The surface that the binder covered on this target, an MBL fold metallo-hydrolase from Bacteroidota, was made of a helical stretch and the loops beside it. The helical part offered phenylalanine and methionine side chains bordered by positive charges, while the loops offered aliphatic side chains and exposed backbone.

The target had this sequence: MKKITNRLYQINLGAVNAFVIEDDGLTLVDTGLPGSTAKIFAALRKEGKNPADIKRIILTHLHTDHTGNAADIKRQTNARVYAHRADALLLEKGVSGRPMTLTPGVTNRFIYQMFIKSAGNVVPAVAVEEKLSDGDVIPLLGGIRVVHTPGHSAGHVALLLQSEGVLIAADLCAHVLGLAYSTLYEDRALGQQSILKAAALSFDTAVFGHGGPLHGQANQQLKAKFA

The starting design, a helical minibinder of 80 residues, had this one: GYNLELIRERQDLARRLEENPNDEEAWDILLKKMGDFGEKYPQFKDEVYDFFLSIDGPYEDDPLLLAPYILKVLEIAEKQ

This is the structural model for those sequences.
Amino acid sequence: MKKITNRLYQINLGAVNAFVIEDDGLTLVDTGLPGSTAKIFAALRKEGKNPADIKRIILTHLHTDHTGNAADIKRQTNARVYAHRADALLLEKGVSGRPMTLTPGVTNRFIYQMFIKSAGNVVPAVAVEEKLSDGDVIPLLGGIRVVHTPGHSAGHVALLLQSEGVLIAADLCAHVLGLAYSTLYEDRALGQQSILKAAALSFDTAVFGHGGPLHGQANQQLKAKFA
Amino acid sequence: GYNLELIRERQDLARRLEENPNDEEAWDILLKKMGDFGEKYPQFKDEVYDFFLSIDGPYEDDPLLLAPYILKVLEIAEKQ
Repeated sequence: MKKITNRLYQINLGAVNAFVIEDDGLTLVDTGLPGSTAKIFAALRKEGKNPADIKRIILTHLHTDHTGNAADIKRQTNARVYAHRADALLLEKGVSGRPMTLTPGVTNRFIYQMFIKSAGNVVPAVAVEEKLSDGDVIPLLGGIRVVHTPGHSAGHVALLLQSEGVLIAADLCAHVLGLAYSTLYEDRALGQQSILKAAALSFDTAVFGHGGPLHGQANQQLKAKFA
Repeated sequence: GYNLELIRERQDLARRLEENPNDEEAWDILLKKMGDFGEKYPQFKDEVYDFFLSIDGPYEDDPLLLAPYILKVLEIAEKQ
């Protein structure tokens, strides 16, 4: 795992990231593509952390590469599952996608062809005990603010870890070949508005579902790129 | 044979892109072939992703700026 702060780690699961928050046990943010549970648990154990201490799973949005192991990990750990209300009902039916539009450009066509075109819209169904709304505060790290950031999916959320100066941006945008729109959006115009909503918050570092961390007044860098 | 036809097709696509990096049809064909190859060889996807993460620089959607990266990806594919 890559240490982002003393309380936040990034797990690289190939083309997608998950995150671990350490406060009152462990909180897992996203779960990777189906079949990633063993890799997630091995990454925790390598850092001296016990997978049985996972008390919460926060799903940033419904897509398959983020929710693929939510049901399996919940079964093994009894963790409570959190997701935004707009995505939660689909997740409870095992549905992990809606129709989307490809962001224009050769790079996005390449990424779609290489990594996305064969992805399904089905995952094992998982109960969502905590249906999040914009502005909810999760009582960890002195308050984790849920920021509803629709566009990539209707239920997409970013998490503001104010005490850490970090935004977990998930798929709000991507940081693979530099900072860029995500490859796909349900509603790209709404996604852009959500990026600007998040950029108005205060954080020095952003971490993403895809790609590496963005350091150094990350909110201002998002604003400069996407405004 | 099959291998000879594939080699000729790649050479034609490379020539078209060398002459016009904005050749949308040549890009569509090439990118589809690379994606189909990645479906057959999942380790190719991991190598491509790791290569993209290694690139230091801002995101640019310009075929001229992407061409060296795509040529490197083709080299990775040839070794499979």

All structures and changes in binding described here were predicted, and none was measured. Each design was made from the best design so far, which at first was the starting one.

The first design combined V48F, F52Q and D61N, and was predicted to destabilize the complex greatly. The binder's Val48 and Phe52 had lain against the target's Phe110, while its Asp61 had hydrogen-bonded to the backbone of target Val106 and Thr107. The variant could not be placed reliably, so crowding, lost hydrophobic contact and weaker hydrogen bonds were all possible causes.

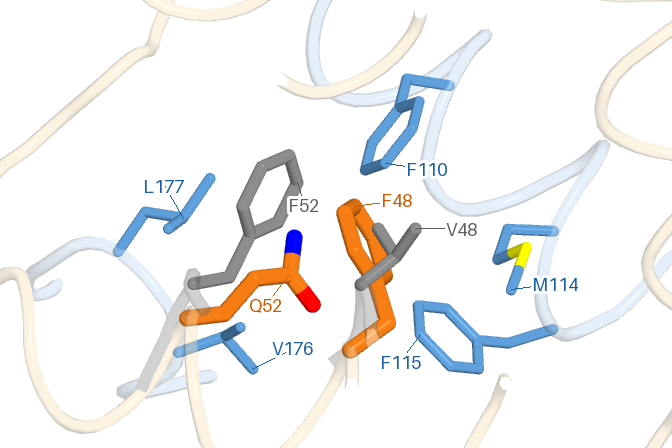
V48F and F52Q are shown near target Phe110, Phe115 and Leu177, with old side chains in gray, new ones in orange and target residues in blue. Dashes in these pictures mark polar contacts in a single prediction; some don't hold up in repeat predictions, and the text doesn't count them.

D28P, K32R and L53K together were expected to hurt badly. Binder Asp28 had formed a salt bridge with target Arg109, and binder Leu53 had rested on target Val176 and Gly211; position 32 was peripheral. No dependable structure emerged, but proline could have disrupted the binder's second helix, and lysine probably suited the nonpolar patch poorly.

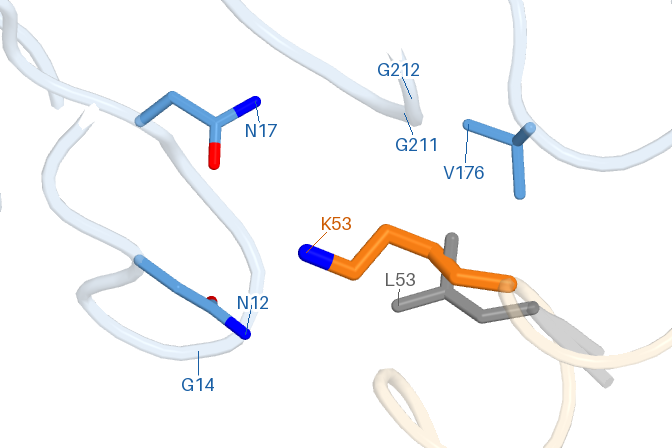
L53K is shown with target Val176, Gly211 and Gly212.

With E24D, K45L and I55R, the modelled interface deteriorated sharply. The binder's Glu24 had paired with target Arg109, its Lys45 had lain along target Met114 and Phe115, and its Ile55 had met target Leu177. The new contacts were uncertain, though a shorter acid might have lost its reach, and arginine brought charge to a hydrophobic spot.

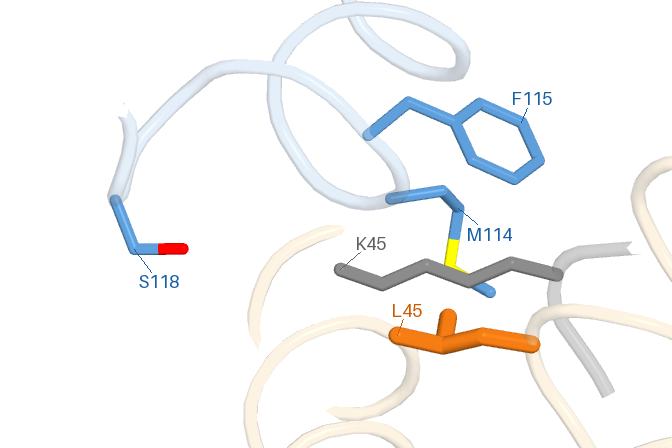
K45L appears beside target Met114, Phe115 and Ser118.

The single swap D28V was computed to be highly unfavorable. It removed a carboxylate that had paired with target Arg109, and left no trustworthy binding geometry. That suggested an important salt bridge, although valine's poor fit to helices could also have contributed.

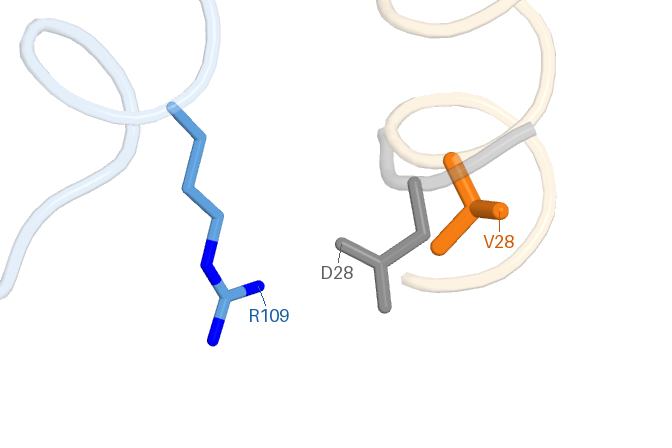
D28V is shown with target Arg109.

A design carrying K32H, V48L and Y59N was expected to reduce affinity substantially. Binder Val48 had fitted against target Phe110 and Phe115, and binder Tyr59 had spanned target Thr107, Leu177, Gly178 and Ala180. Leucine might have been too bulky at position 48, but without a reliable model no swap could be singled out.

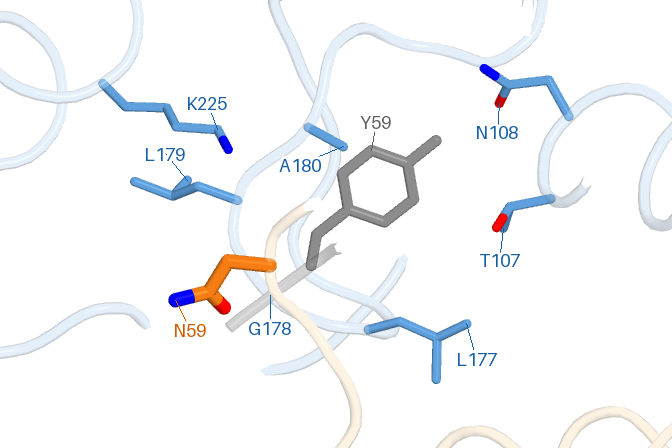
Y59N is shown among target Thr107, Leu177, Gly178 and Ala180.

L31K, Y49N and Y59E were predicted to destabilize the complex severely. Binder Leu31 had touched target Arg109 and Phe110. Binder Tyr49 had nestled among target Gly14, Ala15, Phe115 and Val176, hydrogen-bonding to the backbone of Ala15 and Gly211. The variant's position was unresolved, plausibly because so much nonpolar surface had turned polar.

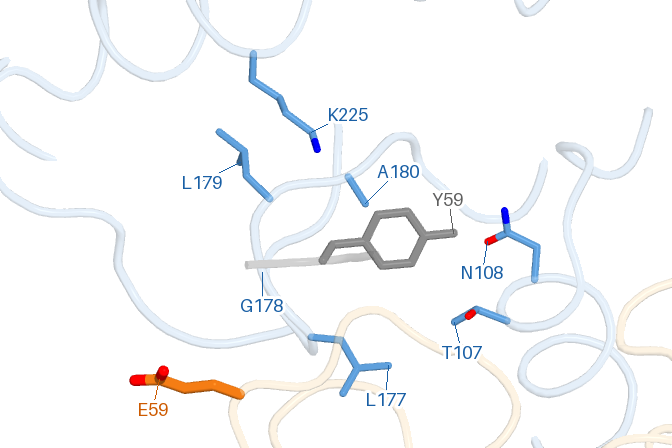
Y59E, with the variant laid onto the earlier design's pose, is shown near target Thr107, Leu177 and Lys225.

Next came L31R, L53M and I55R, computed to be very unfavorable. The original side chains had covered the target's Phe110, Val176 and Leu177, respectively. Their replacements could not be located with confidence, but burying arginine against such greasy partners would probably have been costly.

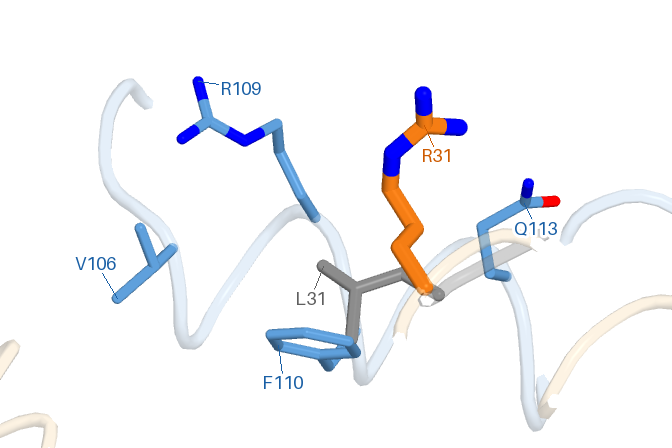
L31R appears with target Val106, Arg109, Phe110 and Gln113.

D36W, G57L and Y59T were expected to hurt. Binder Asp36 had made a salt bridge with target Lys117, and in the binder's loop Gly57 had grazed target Gly178, which binder Tyr59 also touched. With the new arrangement uncertain, the lost charge could not be separated from added bulk or an altered loop.

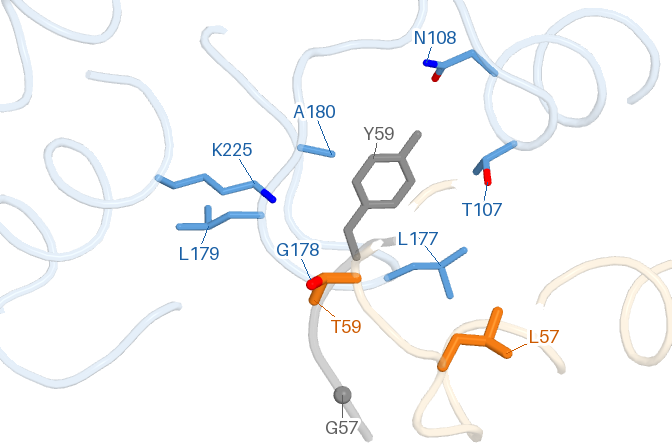
Y59T and G57L are shown near target Leu177, Gly178 and Ala180.

The modelled interface deteriorated greatly under F52I, P58V and D61L. Binder Pro58 had lacked a steady partner, but binder Phe52 had bridged target Phe110 and Leu177. Although no clear pose emerged, leucine at binder position 61 could not have kept aspartate's side-chain hydrogen bonds, making that and the lost aromatic ring the likelier causes.

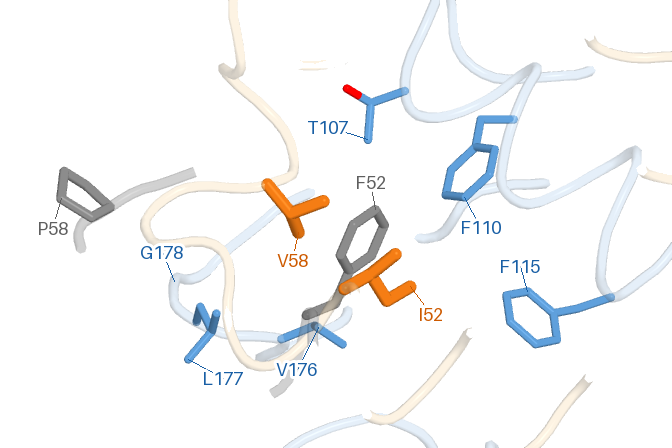
F52I and P58V are shown with target Phe110, Val176 and Leu177.

Y59S alone was computed to be roughly neutral. The binder gave up the ring's contacts around target Leu177, and its Ser59 made a backbone hydrogen bond to target Lys225. Elsewhere, binder Tyr49 lost its bond to target Ala15, and binder Leu53 left target Val176. The new bond might have compensated, or the ring might have contributed little. The swap was not kept.

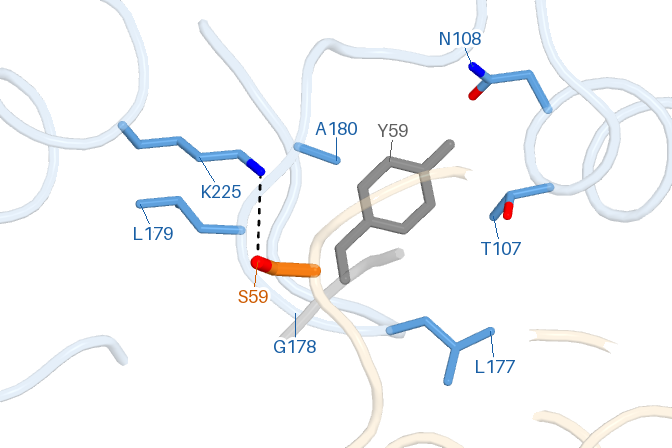
Y59S is shown with target Thr107, Leu177 and Lys225.

Y49Q, in the binder's third helix, was expected to reduce affinity. Glutamine could still form hydrogen bonds in principle, but lacked the broad ring that had sat against target Phe115 and Val176. No reliable complex was obtained, so the need for tyrosine's shape and reach remained an inference.

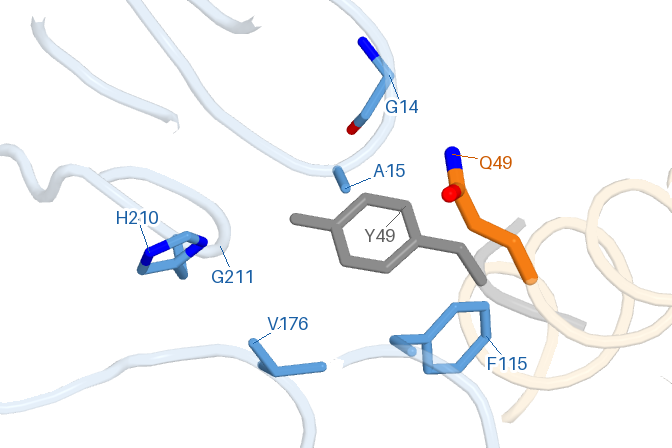
Y49Q appears among target Gly14, Ala15, Phe115, Val176 and Gly211.

F52W was predicted to destabilize the complex. Phenylalanine had fitted against target Phe110 and Leu177, whereas tryptophan's placement was uncertain. Since both were aromatic, the site seemed to be selective for size and shape as well.

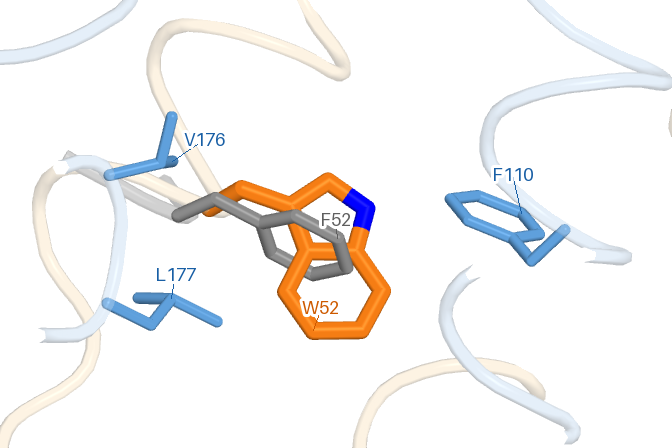
F52W is shown beside target Phe110, Val176 and Leu177.

Y59L was expected to leave affinity about unchanged. The leucine only brushed target Leu177, the binder's Tyr49 and Leu53 lost the same contacts as with serine, and its Val73 left target Phe110. With such different replacements tolerated, the ring at position 59 appeared dispensable. The starting design remained the best design so far.

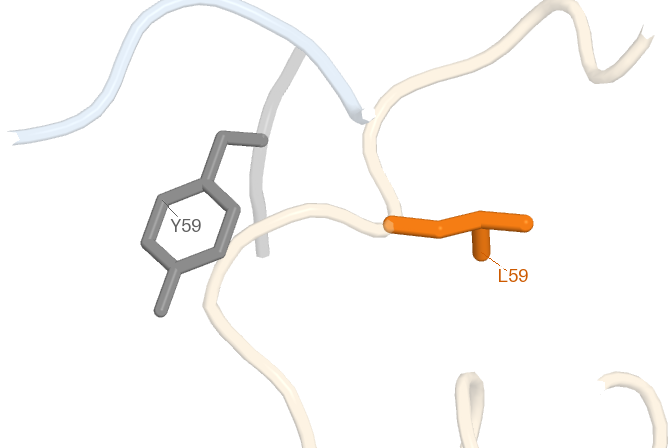
Y59L is shown with the old binder laid onto the new pose and no target residue close enough to draw.

P63Y, in the binder's fourth helix, was computed to be unfavorable. Proline had made only glancing contact with target Val106, and the variant had no well-defined placement. That contact explained little, though tyrosine might have crowded the site or changed the local backbone.

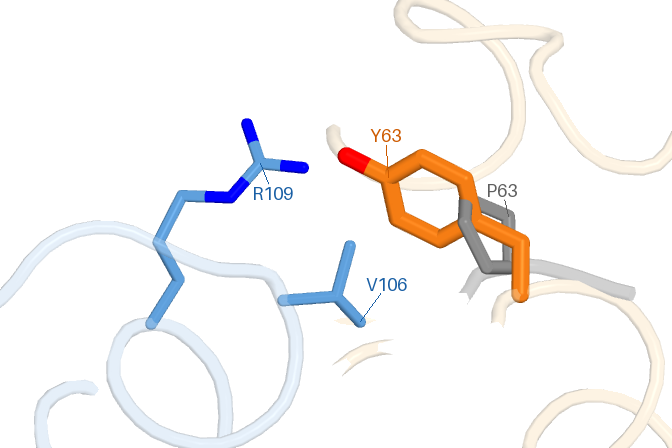
P63Y appears near target Val106 and Arg109.

G35T, Y49I and Y59L together were expected to hurt greatly. Binder Gly35 had just reached target Gln113, Met114 and Lys117, perhaps leaving little room for threonine, and isoleucine lacked the ring and hydroxyl of binder Tyr49. The new geometry was unclear, but Y59L had been neutral alone, which pointed toward the other swaps.

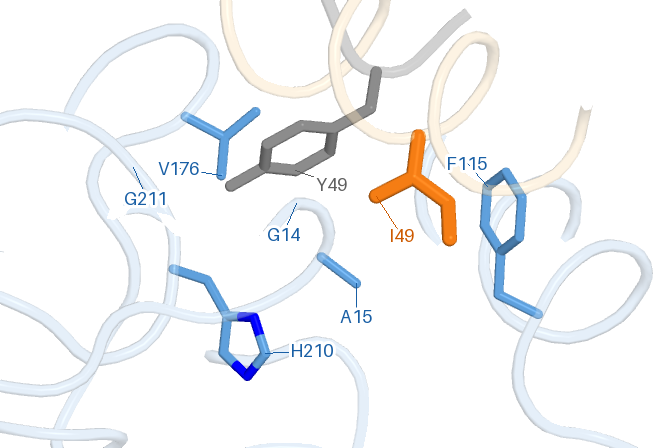
Y49I is shown with target Ala15, Phe115, Val176 and Gly211.

With P68M, the modelled interface improved. Neither proline nor methionine at this position in the binder's fourth helix touched the target steadily. Elsewhere, the binder's Met34 and Phe37 gained contact with target Met114 as its Phe44 lost it. The salt bridge from binder Asp36 to target Lys117 disappeared, as did the hydrogen bond from binder Glu39 to target Ser118. The benefit was probably indirect: replacing proline restored a backbone amide hydrogen, which could have steadied the helix. This became the best design so far.

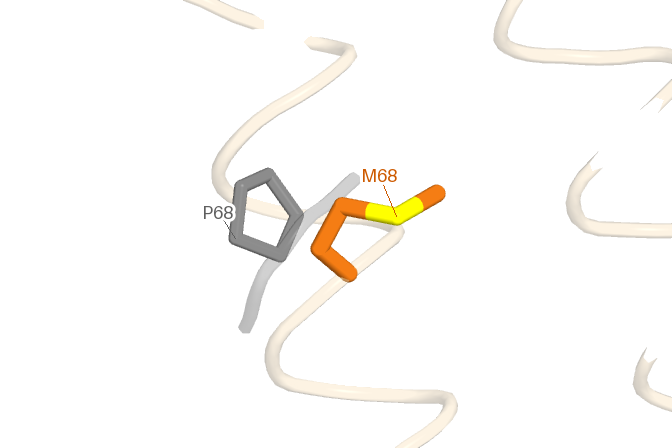
P68M is shown with no target residue near enough to draw.

W27L, K45R and G57A, added on top of P68M, were expected to enhance affinity greatly. Binder Trp27 had touched target Val106, whereas leucine reached both Val106 and Arg109. Binder Lys45 had by then been contacting target Met114 and hydrogen-bonding to target Ser118; arginine instead lay against target Phe115. Binder Ala57 lightly touched target Gly178, where glycine had no steady contact in the preceding design.

Nearby, the binder's Phe44, Val48 and Phe52 picked up contacts with target Met114, Phe110 and Val176, respectively, while its Met34 and Phe37 left target Met114 and its Leu66 left target Thr107. The third helix seemed to have settled more closely onto the hydrophobic patch, although no individual swap could be credited. All three were kept.

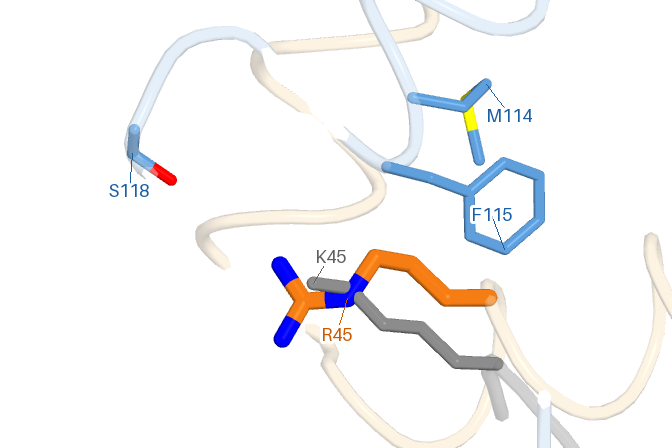
K45R is shown beside target Met114, Phe115 and Ser118.

The best design overall carried W27L, K45R, G57A and P68M. Its interface was modelled with confidence, and it was predicted to bind far better than the start.

Its sequence was: GYNLELIRERQDLARRLEENPNDEEALDILLKKMGDFGEKYPQFRDEVYDFFLSIDAPYEDDPLLLAMYILKVLEIAEKQ

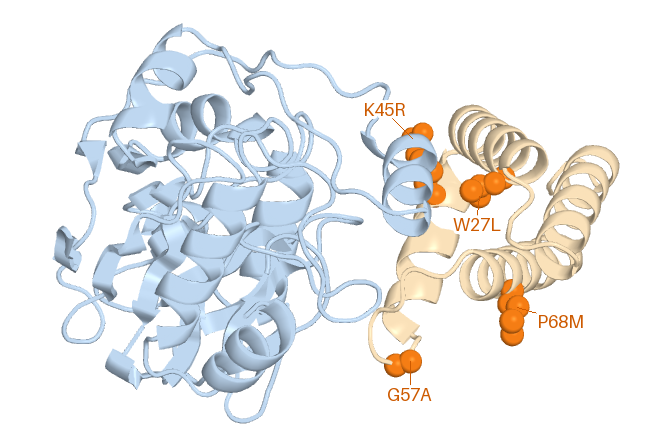
The whole final complex is shown with the target in pale blue, the binder in pale orange and the side chains that differ from the start as orange spheres.

What the predictions favored was a closely fitted hydrophobic cover for the target's Phe110, Met114, Phe115, Val176 and Leu177. On the binder, that meant aliphatic side chains at 31, 48, 53 and 55, phenylalanines at 44 and 52, and a tyrosine at 49 that also reached the target's backbone. Around this center, binder acids at 24 and 28 faced target Arg109, and binder Asp61 held the backbone of target Val106 and Thr107. Single swaps supported the binder's Asp28, Tyr49, Phe52 and Pro63 most directly, while position 59 tolerated serine or leucine.

The predictions also favored methionine over proline at binder position 68, and Leu27, Arg45 and Ala57 as a set. They argued against removing the acid at 28, losing the ring at 49, enlarging the ring at 52 or placing tyrosine at 63, and, less directly, against bringing charge into the hydrophobic contacts at 31, 53 and 55.